# Reading a nanobody interface through its mutants

The starting design is a 119-residue nanobody modelled against 2-amino-4-hydroxy-6-hydroxymethyldihydropteridine pyrophosphokinase, a folate biosynthesis enzyme from Pseudomonadota.

Target sequence: MLLIGIGANLPDREGRMPRHSVTAAIERLRTASSWSVDAVSRLWETAPVPISDQPWYVNAVVAAKTTLGVGEILNSLHDIENDFGRTRNRRWEARILDLDLLAHGPLVCGRDQLREPVVPHPRLAERAFVLLPLAEVAPGWRHPATGETVEAMIARLDPGQICRPLEA

Starting nanobody: QVQLVESGGGLVQPGGSLRLSCAASGRIDEFQWINWVRQPPGKGLEWVSGIFLANDLKTYADSVEGRFTIIRDNDKKMVYLQMTSLKTEDTAVYYCARTYLNRGHFEYEGQGTQVTVSS

Numbering runs sequentially along each chain, without an antibody scheme. The binder's Asp29 forms a salt bridge with target Arg42, while its Phe31, Trp33, Phe52, Asn55 and Asn102 rest against target helices. Binder Tyr100 lies on strand residues, and Leu101 reaches between a helix and a loop.

All structures and binding changes here come from a computational model, not from measurement. Each mutant is built on the running best, initially the starting design.

## p.Phe31Gln

Binder Phe31 rests on target Ala135 and Glu136. Does p.Phe31Gln bring stronger predicted binding? No, it weakens greatly.

The mutant cannot be placed reliably on the target. A flexible amide is probably a poor substitute for a ring covering this helix.

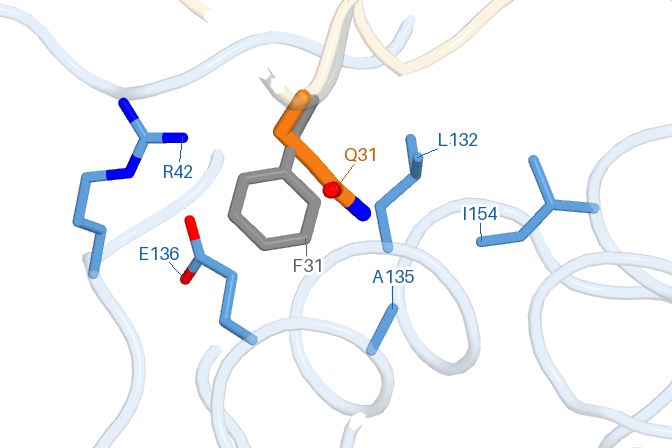
The p.Phe31Gln mutant is overlaid on the earlier pose, with the old side chain gray, the new one orange and target residues, including Ala135 and Glu136, blue. Throughout, dashed lines are the polar contacts of just the one model drawn; the text follows the consensus of the predictions, so the two can differ.

## p.Tyr100Met

Binder Tyr100 lies against target Trp44, Arg164 and Pro165. What is the expected outcome of p.Tyr100Met? Probably much diminished binding.

No dependable pose emerges. Methionine is hydrophobic, but these neighbours may need a flat aromatic face.

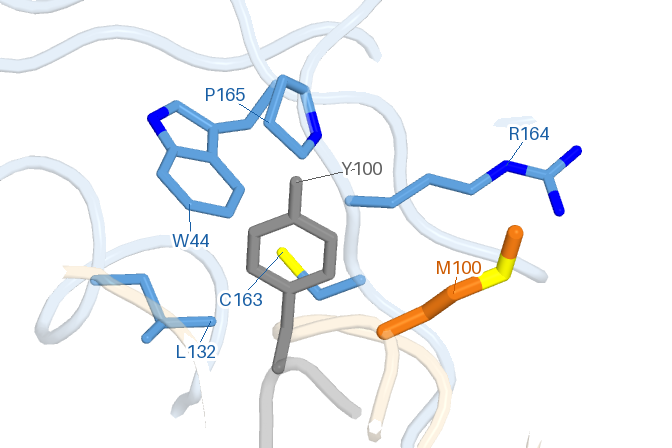
The p.Tyr100Met mutant is overlaid on the earlier pose beside target Trp44, Arg164 and Pro165.

## p.Asn55Arg

Binder Asn55 touches target Glu151. How does p.Asn55Arg affect affinity? Predicted affinity falls sharply.

Although opposite charges could pair, the binding arrangement becomes uncertain. Arginine may be too long for the space.

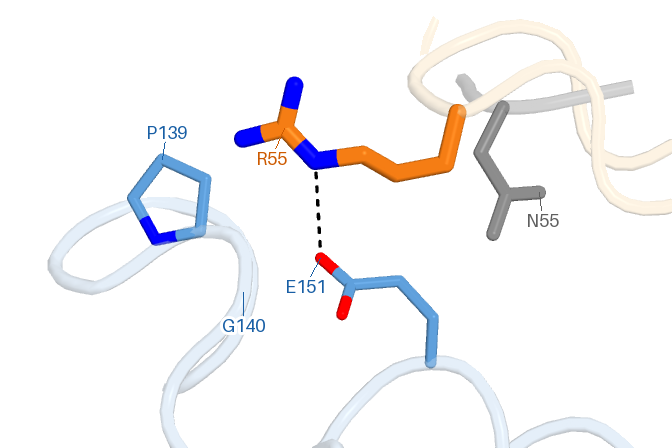
The p.Asn55Arg site is shown with target Pro139, Gly140 and Glu151.

## p.Gly104Ile

Binder Gly104 just grazes target Pro159. Is p.Gly104Ile an improvement over the running best? No, it is predicted to be a large step backward.

The model finds no convincing placement. The binder's loop may depend on glycine's small size or backbone freedom.

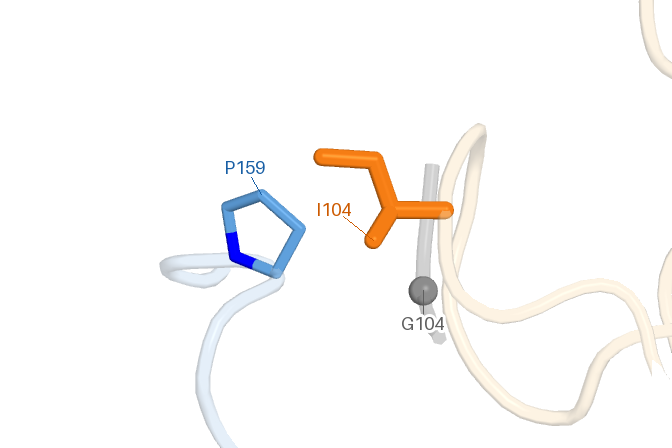
The p.Gly104Ile site appears beside target Pro159.

## p.Tyr100Trp

Binder Tyr100 still meets target Trp44, Arg164 and Pro165. Does p.Tyr100Trp strengthen binding? Yes, stronger binding is predicted, and this mutant becomes the running best.

Tryptophan keeps the same partners. Its larger ring system plausibly covers more of a patch whose indole, guanidinium and proline groups all suit aromatic packing.

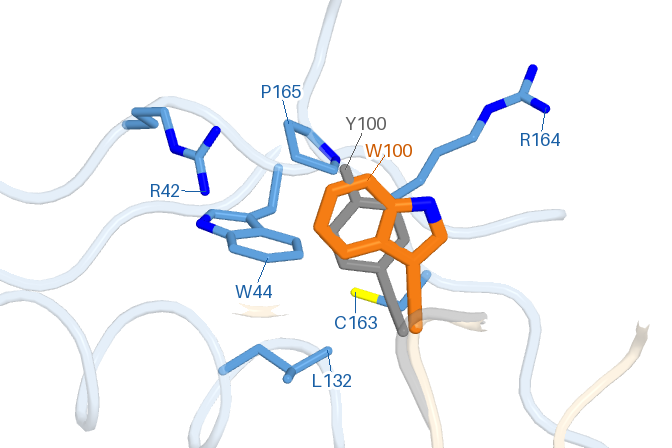
The p.Tyr100Trp site is drawn among target Trp44, Arg164 and Pro165.

## p.Asn102Ile

Binder Asn102 touches target Ala155 and hydrogen bonds to its backbone. What should we expect from p.Asn102Ile? Probably diminished binding, according to the model.

Isoleucine keeps the contact without the hydrogen bond, and binder Phe52 loses touch with target Ile154. Branching close to the backbone may fit awkwardly here and shift nearby packing.

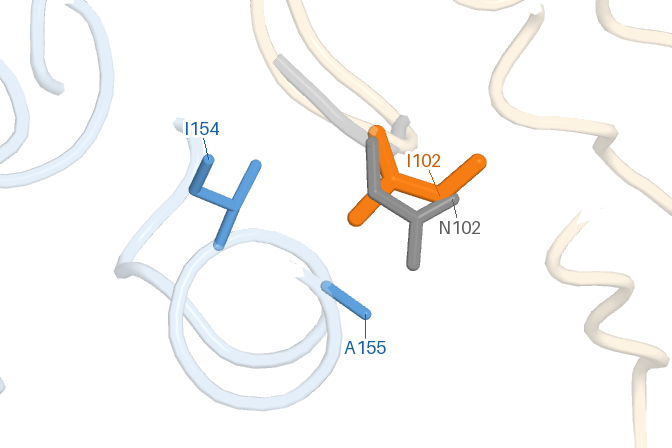
The p.Asn102Ile site is shown with target Ile154 and Ala155.

## p.Leu57Tyr

Binder Leu57 only brushes target Glu151, Ala152 and Ala155. What does p.Leu57Tyr do to affinity? There is no discernible predicted effect, so leucine stays.

Tyrosine settles against those same residues. The fuller contact brings no evident reward, perhaps because burying it carries an offsetting cost.

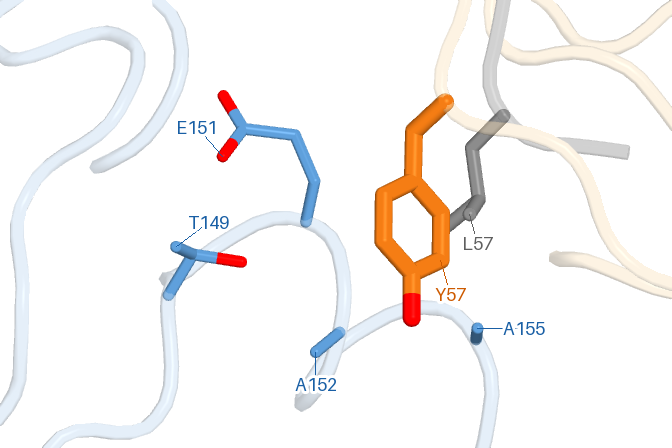
The p.Leu57Tyr site appears with target Glu151, Ala152 and Ala155.

## p.Trp100Phe

Binder Trp100 covers target Trp44, Arg164 and Pro165. Does p.Trp100Phe improve on the running best? No, the prediction is a step backward.

Phenylalanine reaches the same partners with a smaller ring, suggesting that breadth matters as well as aromatic character.

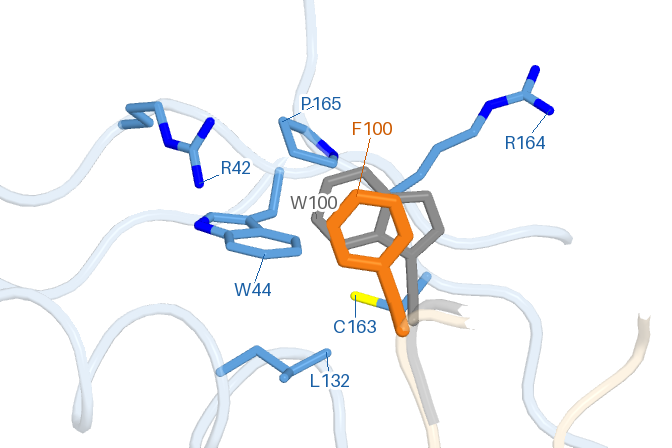
The p.Trp100Phe site is drawn with target Trp44, Arg164 and Pro165.

## p.Phe31Thr

Binder Phe31 leans on target Ala135 and Glu136. Does p.Phe31Thr make binding stronger? No, modelled binding weakens.

Threonine gives up that packing and merely skims target Arg42. It is probably too short to reach the helix, and like glutamine it offers no broad nonpolar face.

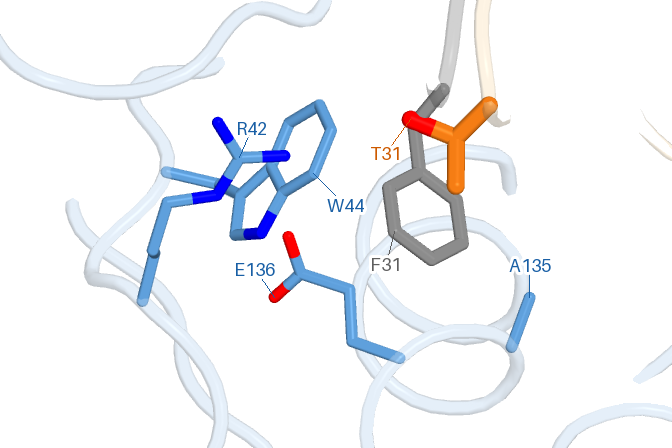
The p.Phe31Thr site is shown with target Arg42, Ala135 and Glu136.

## p.Phe52His

Binder Phe52 contacts target Glu151 and Ile154. What outcome is expected for p.Phe52His? Probably a large loss of binding.

Histidine holds no consistent target contact, and binder Leu101 trades target Leu157 for Leu132. The smaller, more polar ring may let the interface slip.

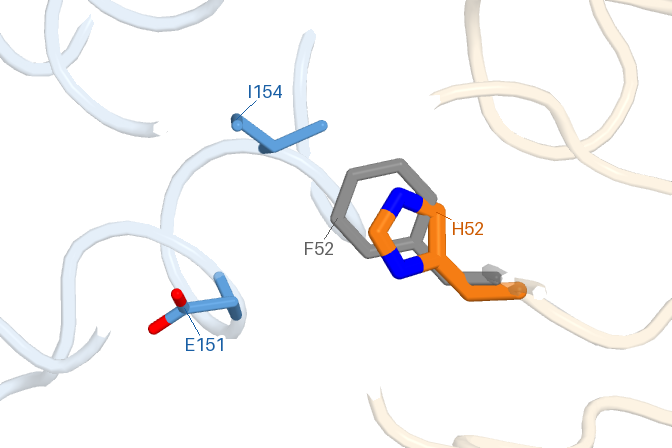
The p.Phe52His site appears with target Glu151 and Ile154.

## p.Trp33Tyr

Binder Trp33 sits against target Ala155. How does affinity respond to p.Trp33Tyr? Computed affinity drops steeply.

There is no trustworthy pose to inspect. Alanine's small side chain may leave a space that takes the full indole to fill.

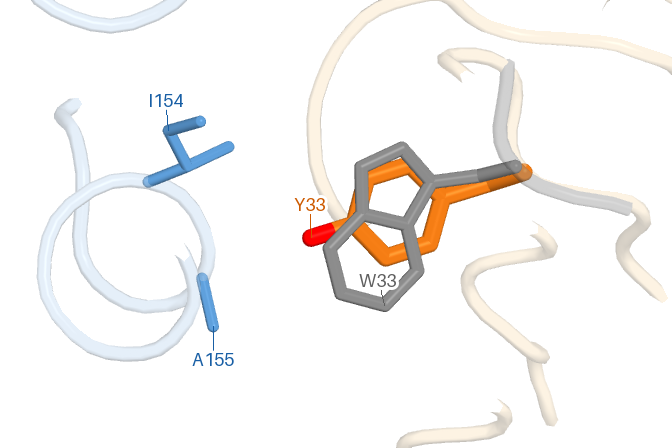
The p.Trp33Tyr site is drawn beside target Ile154 and Ala155.

## p.Leu101Gln

Binder Leu101 nestles among target Ala128, Leu157 and Gln161. Is p.Leu101Gln an improvement? No, it is a major predicted setback.

The mutant's position on the target is unresolved. A polar amide likely gives up water here without finding good hydrogen bond partners.

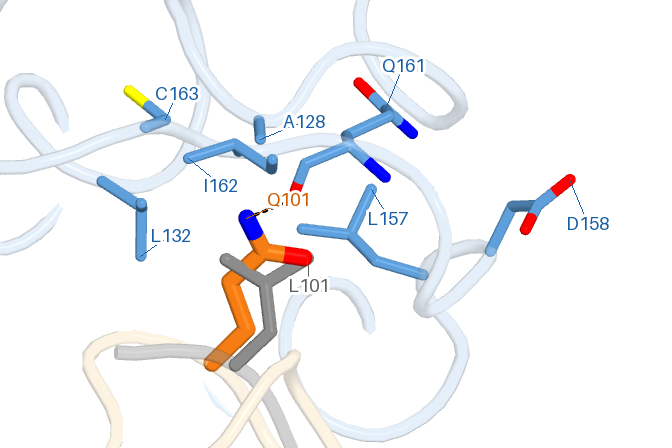
The p.Leu101Gln site is shown among target Ala128, Leu157 and Gln161.

## p.Asn102Leu

Binder Asn102 retains its packing and backbone hydrogen bond with target Ala155. Does p.Asn102Leu bring stronger binding? Yes, in the prediction, and it joins Trp100 in the running best.

Leucine touches Ala155 without the hydrogen bond, so that bond appears dispensable. Its isomer isoleucine makes the same contact yet fares worse, suggesting that branching farther from the backbone fits better.

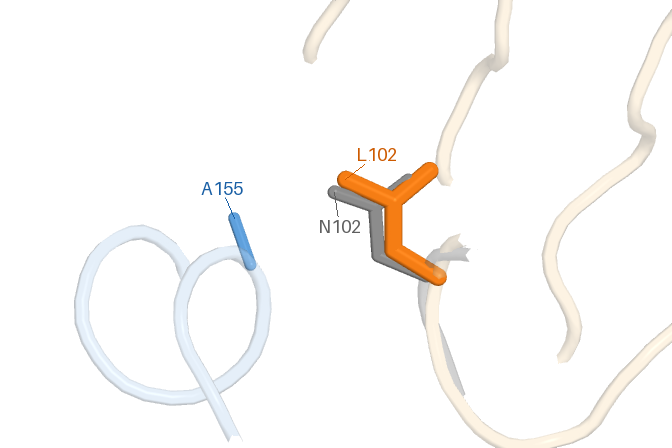
The p.Asn102Leu site appears beside target Ala155.

## p.Leu102Phe

Binder Leu102 now rests on target Ala155. What is the expected result of p.Leu102Phe? Probably far weaker binding.

The model cannot seat this mutant with confidence. A rigid ring may be too bulky where leucine fits.

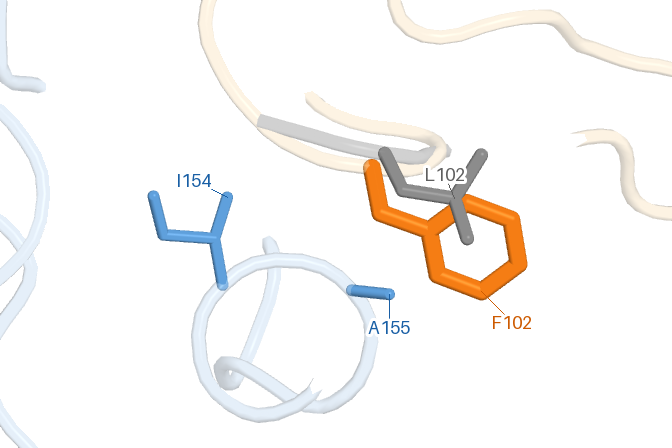
The p.Leu102Phe site is drawn with target Ile154 and Ala155.

## p.Trp33Phe

In the running best, binder Trp33 contacts target Ile154 and Ala155. What effect does p.Trp33Phe have on affinity? Predicted affinity decreases greatly.

Phenylalanine keeps both partners, so the contacts alone do not explain the loss. Together with the tyrosine mutant, it suggests that the indole's size or shape matters.

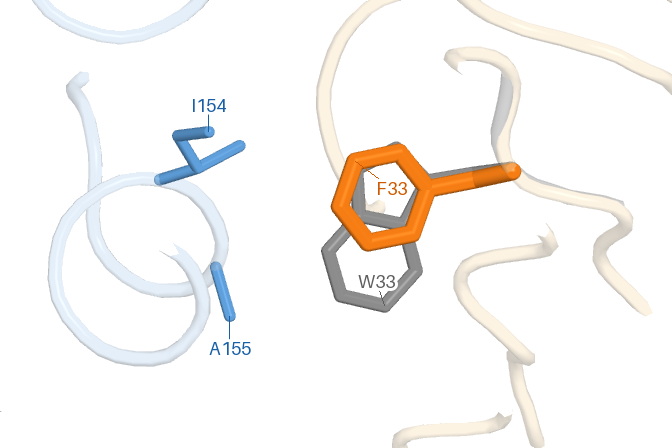
The p.Trp33Phe site is shown with target Ile154 and Ala155.

## p.Phe52Tyr

Binder Phe52 now lies against target Glu151. Is p.Phe52Tyr better than the running best? Yes, it is a predicted improvement and is kept.

Tyrosine still meets Glu151, while binder Leu101 loses a contact with target Pro159. These contacts do not explain the gain, though a hydroxyl may suit the polar surroundings while preserving the benzene ring that histidine lacks.

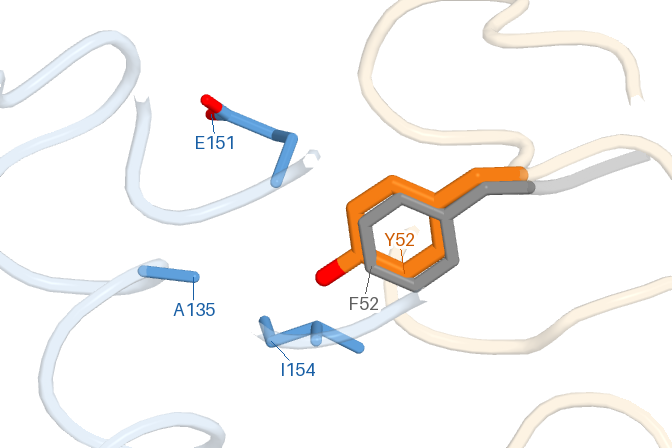
The p.Phe52Tyr site appears with target Ala135, Glu151 and Ile154.

## p.Phe52Tyr + p.Tyr100Trp + p.Asn102Leu

The best design overall carries these three mutations. It has a confidently modelled interface and is predicted to bind far better than the start.

Final sequence: QVQLVESGGGLVQPGGSLRLSCAASGRIDEFQWINWVRQPPGKGLEWVSGIYLANDLKTYADSVEGRFTIIRDNDKKMVYLQMTSLKTEDTAVYYCARTWLLRGHFEYEGQGTQVTVSS

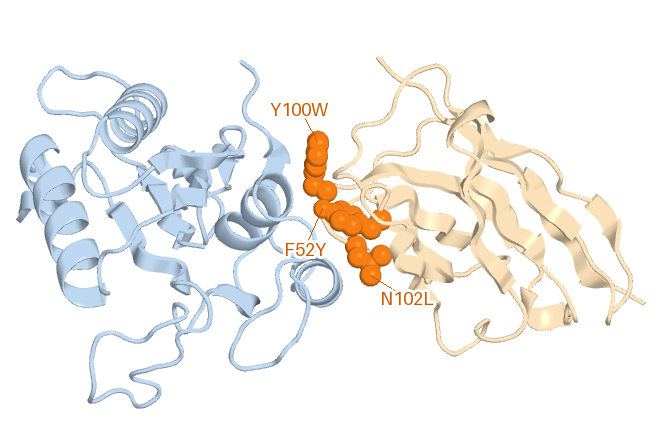
The whole final complex shows the target in pale blue and the binder in pale orange, with side chains that differ from the start as orange spheres.

## What this target wants from a binder

The predictions favor broad aromatic side chains on the binder: Trp100 over target Trp44, Arg164 and Pro165; Trp33 on target Ile154 and Ala155; Phe31 on target Ala135 and Glu136; and Tyr52 beside target Glu151. They also favor binder leucines at 101, against target Ala128 and Leu157, and at 102, against target Ala155. Binder Asp29 keeps its salt bridge to target Arg42, though no mutant tests its value.

On the binder, the predictions argue against smaller rings at 33, 52 and 100, methionine at 100, and polar replacements at 31 and 101. They also disfavor isoleucine or phenylalanine at 102, arginine at 55 and isoleucine in place of Gly104. Extra contact at 57 makes no clear difference, so a side chain's fit appears to count for more than how much it touches.